Single-residue variants of a minibinder against a bacterial TIR domain-containing protein

The target is a bacterial TIR domain-containing protein, with the sequence: MERHSQALRLFFSYSHKDDLLREQLETHLKLLQRQGLIQPWNDRRILPGDDWAGEIDDNLNRADIILLLVSADFIASDYCYDNEMSRAMERHEAGEARVIPIILRPVDWRDTPFNKLSWLPQNGEPVTQWGDRDAAWLNVETGIKQVVQSQQRR

The starting binder has the sequence: SKEERIERFAKRIFKALIKIFKKYGLEIDEEAVKKSARYLAEKLKSEKEVDKFIELTKKQSEKEPPETQIDVYRIALNVLRKIEKERAKQ

Predicted structure:
């Protein structure tokens, strides 16, 4: 049918020190994108000469799903943790967006505002601790797909 | 007029952002800075808020020094949101 008319907007909130891991995840989500189920966005898509502040702000405020790519660098960053994560949680609590924490690297995240959310990978092990990185991303992708399917039943 | 106010705020914000880019040796895309400064200016409601935005953006950049162009805009947005939250409490 109209595969692109119901694509969920997917915002990546991440530390630039995790850009390689963010890229791996986005590659694994490519099938969902090709199927018109999601429309991913991250700040690496902003072009020279564009309104960079507006692009970041608009996409965070319009996203249907917000992925928090959690690491020590993410938590240490005021703009990731204090701004983007805080805004994401407000939108989640208001029912405007679904927040999904993805634990990239070993870090103590249990005192964060998102500690009670259903986070990925499902087995609790940070992505970089899996013996098979593709298997870790498959687990993460599966969890994201389940959320996408649940949002489309609304 | 409202347009004249926004342009005045944008010029002040533009200058403040350029200072940060220069201080940390970051590549400057003047067109992007100009557009972003206008975006930020549209969200601020008074000269007092612009004063606070400039002050807090400078302080935040010293606390968490930007390493990329994107970091500067993220700092600015963080500060904008703090100002908007403060306004909402009043």
């Amino acid at each position: 049918m109209e595969r692109h008319s119901q694509a969920l907007r997917l915002f990546f909130s991440y530390s630039h020190k995790d850009d390689l891991l963010r890229e791996q995840l986005e590659t694994h989500l490519k099938l969902l994108q090709r199927q018109g189920l999601i429309q991913p966005w991250n700040d690496r898509r902003i072009l020279p000469g564009d309104d960079w502040a507006g692009e970041i702000d608009d996409n965070l405020n319009r996203a249907d799903i917000i992925l928090l790519l959690v690491s020590a660098d993410f938590i240490a960053s005021d703009y990731c943790y204090d701004n983007e994560m805080s805004r994401a949680m407000e939108r989640h609590e208001a029912g405007e967006a679904r927040v999904i924490p993805i634990i990239l690297r070993p870090v103590d995240w249990r005192d964060t505002p998102f500690n009670k959310l259903s986070w990925l990978p499902q087995n609790g092990e940070p992505v970089t601790q899996w013996g098979d990185r593709d298997a870790a991303w498959l687990n993460v992708e599966t969890g994201i797909k389940q959320v996408v399917q649940s949002q489309q039943r609304r | 007029s409202k347009e004249e106010r926004i342009e005045r705020f944008a010029k002040r914000i533009f200058k403040a952002l350029i200072k940060i880019f220069k201080k940390y040796g970051l590549e400057i895309d003047e067109e992007a800075v100009k557009k972003s400064a206008r975006y930020l200016a549209e969200k601020l409601k008074s000269e007092k808020e612009v004063d606070k935005f400039i002050e807090l953006t400078k302080k935040q950049s010293e606390k968490e020094p930007p390493e990329t162009q994107i970091d500067v805009y993220r700092i600015a947005l963080n500060v904008l949101r703090k100002i908007e939250k403060e306004r909402a409490k009043q």

All structures and binding outcomes here are predictions, with no measurements behind them.

Modelling S36V suggests much poorer binding. Ser36, in the binder's second helix, hydrogen-bonds to target Asp51 and the backbone of Trp52 and Ala53. With valine, no reliable binding arrangement emerges, probably because a branched, nonpolar side chain cannot replace that close polar fit.

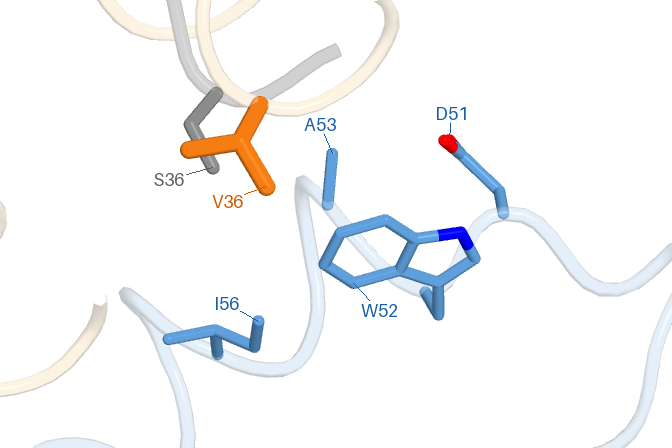
S36V with target Asp51, Trp52, Ala53 and Ile56, showing the old side chain in gray, the new in orange and target residues in blue. Throughout, dashed lines are the polar contacts of just the one model drawn; only those that persist from model to model count as bonds in the text.

Swapping in E64D is expected to leave an equally good binder, so it is not adopted. The binder's loop residue Glu64 lies against target Tyr79 and hydrogen-bonds to Ser77 and the backbone of Asp78. The shorter aspartate makes no lasting contact, but Glu64 also sits near Asp78's negative charge, which may offset its value.

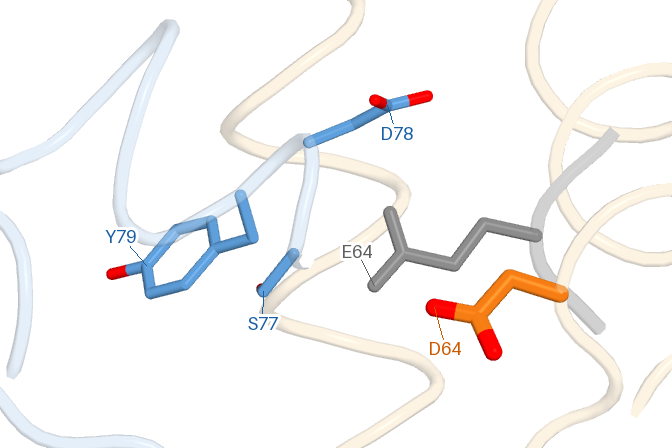
E64D with target Ser77, Asp78 and Tyr79.

The K63E variant is predicted to be neutral for binding and is set aside. Lys63, in the binder's third helix, forms a salt bridge with target Asp78, which glutamate gives up. The bridge appears dispensable, although new contacts elsewhere, including binder Arg74 with target His16, may compensate.

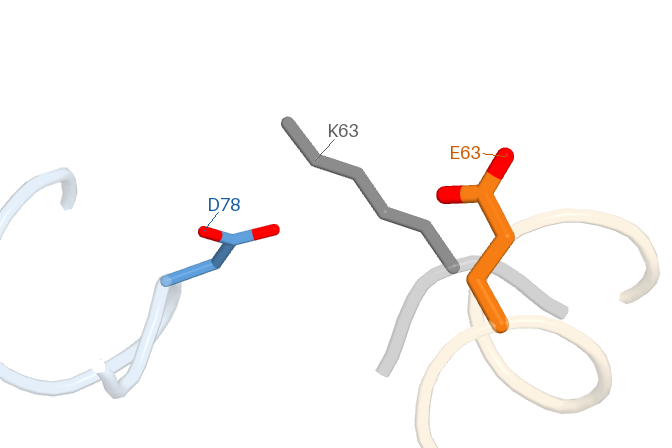
K63E with target Asp78.

Against the running best, still the starting design, E64A leaves predicted binding about unchanged and is not kept. Alanine, like aspartate, loses touch with target Ser77, Asp78 and Tyr79, again suggesting that Glu64 contributes little overall.

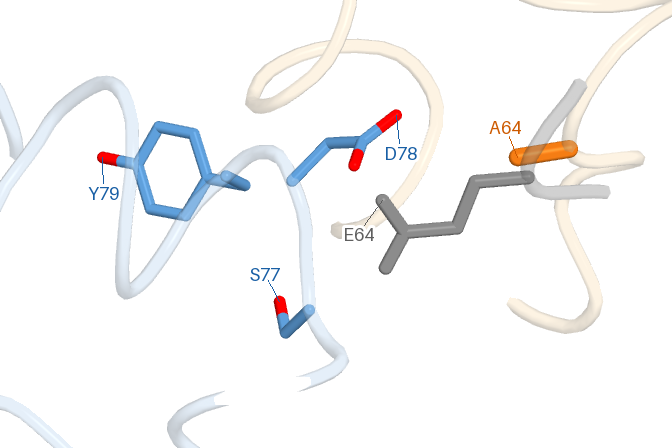
E64A with target Ser77, Asp78 and Tyr79.

Incorporating R74E is expected to reduce affinity sharply. From the binder's fourth helix, Arg74 forms a salt bridge with target Glu84, hydrogen-bonds to the backbone of Tyr14 and rests against Tyr79. The variant cannot be placed with confidence, plausibly because glutamate loses these polar bonds and brings negative charge to an acidic site.

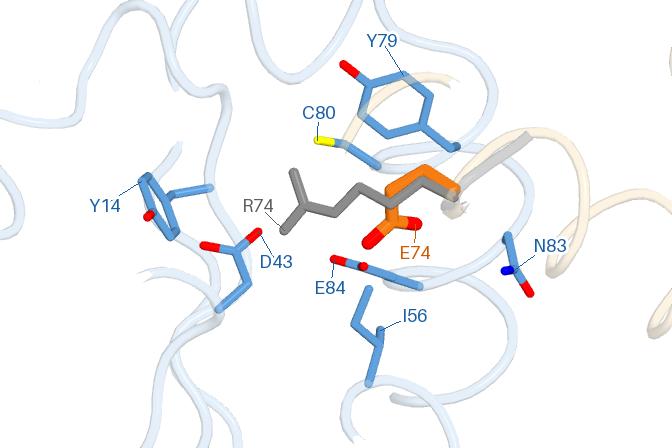
R74E, laid onto the earlier design's pose, with target Tyr14, Tyr79, Glu84 and their neighbors.

Modelling S36Y points to much poorer binding. As with valine, no dependable complex replaces the one in which serine bonds to target Asp51, Trp52 and Ala53. Tyrosine retains a hydroxyl but holds it beyond a bulky ring, so the site seems to require small size as well as polarity.

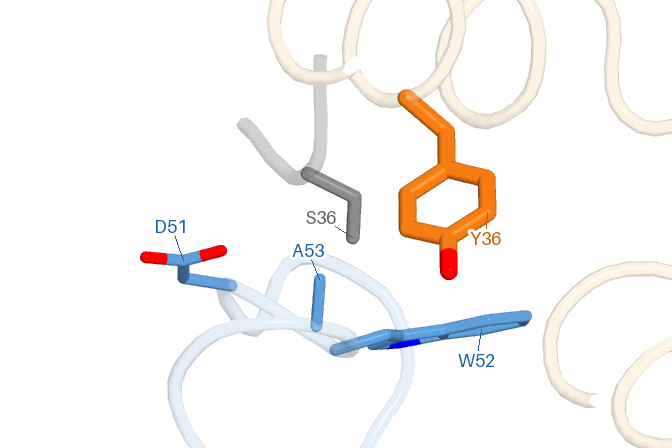
S36Y with target Asp51, Trp52 and Ala53.

Swapping in Y39L is predicted to leave a far weaker binder. Tyr39, in the binder's second helix, lies across target Asp51, Ala53 and Gly54 and hydrogen-bonds to Asp57 and Asp58. Leucine keeps the first patch but loses both aspartates, suggesting that tyrosine's reach and hydroxyl matter beyond simple hydrophobic cover.

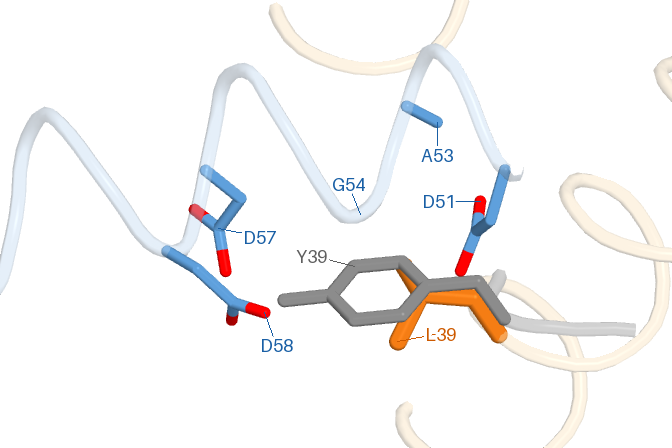
Y39L with target Asp51, Ala53, Gly54, Asp57 and Asp58.

The N78Y variant is predicted to stabilize binding and becomes the running best. Asn78, in the binder's fourth helix, touches only target Asn83, whereas tyrosine also spreads over Asp78, Tyr79 and Asp82. The broader packing apparently outweighs the loss of a salt bridge between binder Lys85 and target Glu90.

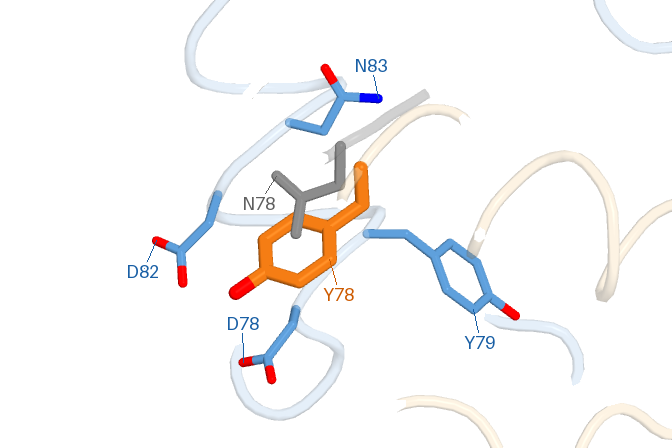
N78Y with target Asp78, Tyr79, Asp82 and Asn83.

Against the new running best, A32L is predicted to give a much poorer binder. Ala32, in the binder's second helix, nestles against target Gly49 and Trp52. Leucine touches Asp50 and Trp52 instead, and binder Asp29 and Glu31 also lose hold of Gly49. The larger side chain probably wedges the helix away from this target loop.

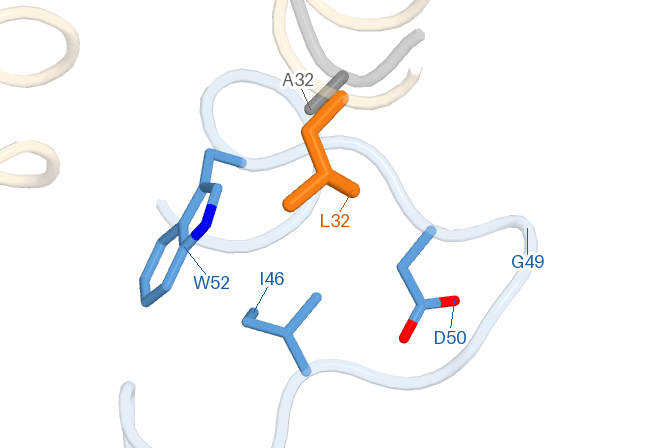
A32L with target Ile46, Gly49, Asp50 and Trp52.

Incorporating R74V is expected to reduce affinity. Valine still meets target Tyr79 but has neither the salt bridge to Glu84 nor the hydrogen bond to the Tyr14 backbone. Together with R74E, this suggests that the position depends on arginine's long, positively charged side chain, which packing alone cannot replace.

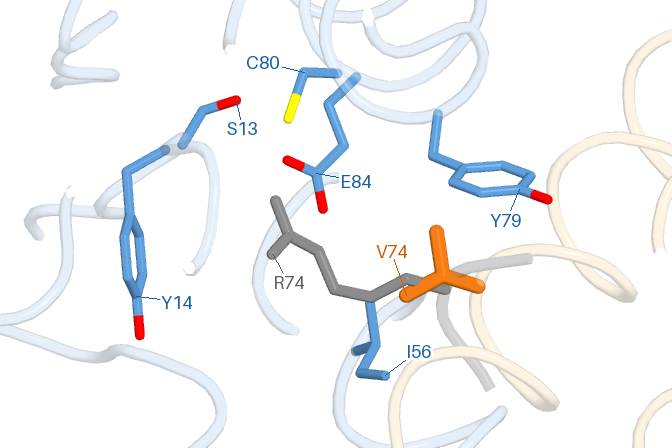
R74V with target Tyr14, Tyr79, Glu84 and their neighbors.

Modelling D71E suggests better binding, and the change joins N78Y in the running best. Asp71, in the binder's fourth helix, hydrogen-bonds to target Tyr79. Glutamate, one methylene longer, bonds to and packs against both Tyr79 and His16. Since the charge is the same, the added reach is the likely benefit.

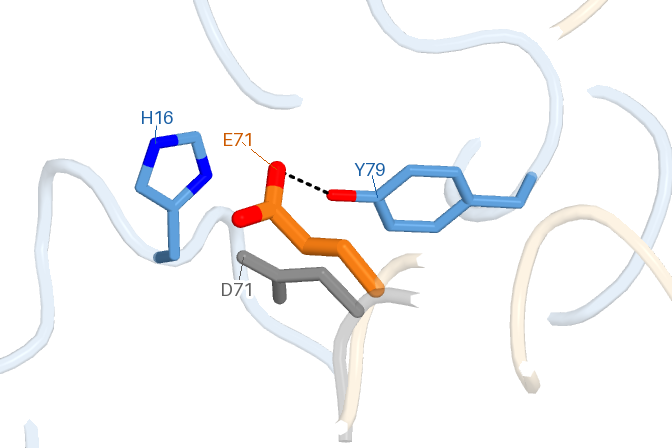
D71E with target His16 and Tyr79.

Swapping in A32S is expected to leave an equally good binder, so alanine stays. Serine preserves the packing against target Gly49 and Trp52 and adds hydrogen bonds to Trp52 and the backbone of Gly49 and Asp50. These may merely repay the cost of stripping water from the hydroxyl. Taken with A32L, size appears to matter more here than polarity.

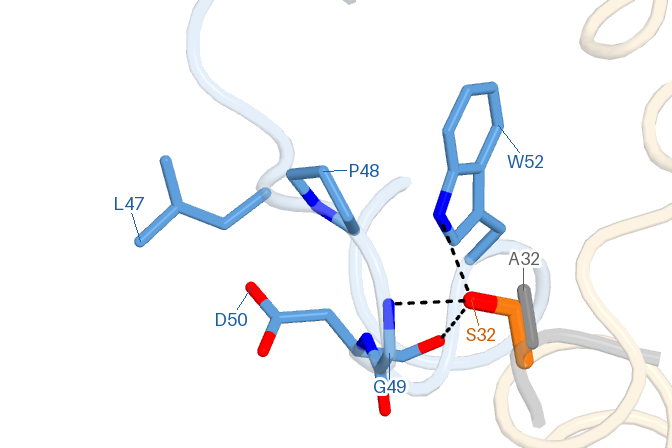
A32S with target Gly49, Asp50, Trp52 and their neighbors.

The E31R variant is predicted to be neutral for binding and is not carried forward. In the binder's second helix, glutamate and arginine both simply lean on target Gly49. Neither forms a salt bridge with the target, which may explain the indifference to charge.

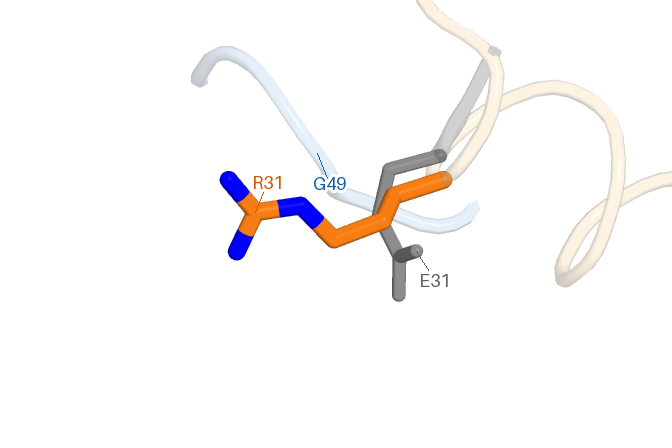
E31R with target Gly49.

Against the running best, I70A is predicted to give a better binder and is kept. Ile70, in the binder's fourth helix, contacts target Asp43, Trp52 and Ile56. Alanine lets go of Ile56, but binder Arg74 now reaches that residue, and binder Leu40 meets target Ala53. Removing bulk may allow the surrounding side chains to settle closer.

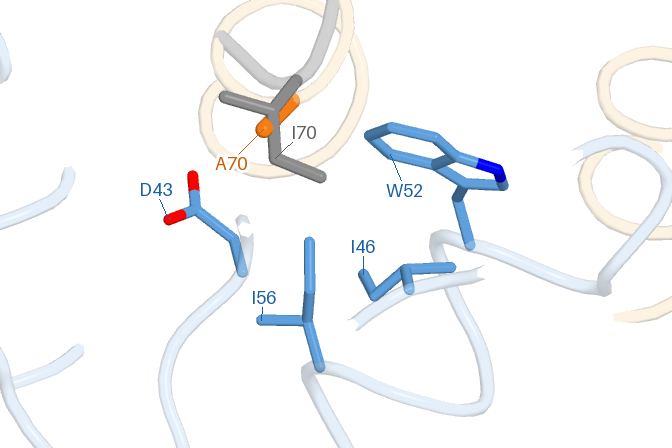
I70A with target Asp43, Ile46, Trp52 and Ile56.

Incorporating L77K is expected to reduce affinity greatly. Leu77, in the binder's fourth helix, sits against target Ala53, Ile56 and Asp57. Lysine gains a salt bridge with Asp57 but leaves Ala53, and the binder shifts, with its Asp29, Glu31 and Ala32 all losing target Gly49. The charge pair seems a poor exchange for leucine's nonpolar fit.

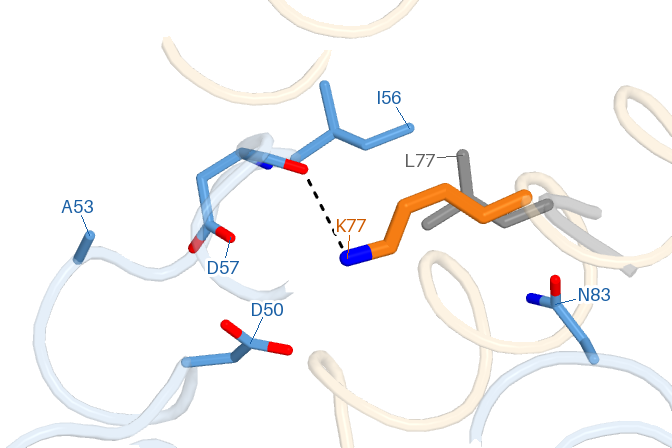
L77K with target Ala53, Ile56, Asp57 and their neighbors.

The overall best design carries I70A+D71E+N78Y and is predicted to bind far better than the starting design. Its sequence is: SKEERIERFAKRIFKALIKIFKKYGLEIDEEAVKKSARYLAEKLKSEKEVDKFIELTKKQSEKEPPETQAEVYRIALYVLRKIEKERAKQ

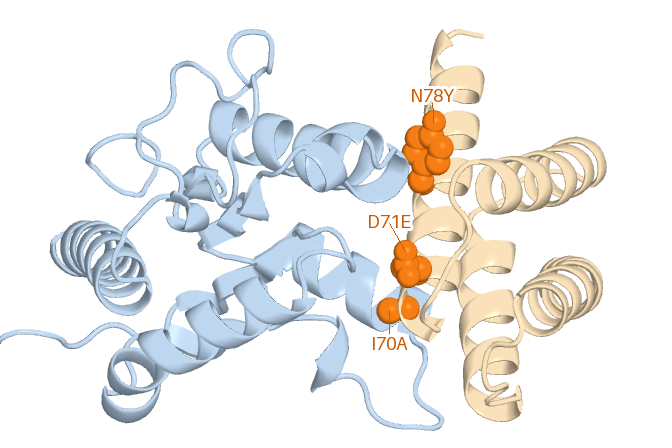
The final complex, with the target pale blue, the binder pale orange and side chains that differ from the start as orange spheres.

For this target, the predictions favor an interface carried by the binder's second and fourth helices. Against the target stretch from Gly49 to Asp58, they favor a small residue at binder position 32, a small hydrogen-bonding serine at 36, a tyrosine at 39 that reaches Asp57, and a nonpolar leucine at 77. Around target Tyr79, they favor arginine at binder position 74 to pair with Glu84, glutamate at 71 to span His16 and Tyr79, and a broad aromatic side chain at 78. Beside target Trp52, alanine is preferred to isoleucine at binder position 70.

Binder positions 31, 63 and 64 tolerate the changes tried, with no predicted gain. The predictions argue against bulk at 32 or 36, losing the tyrosine at 39 or the arginine at 74, and placing lysine at 77, even though the target surface is rich in acidic residues.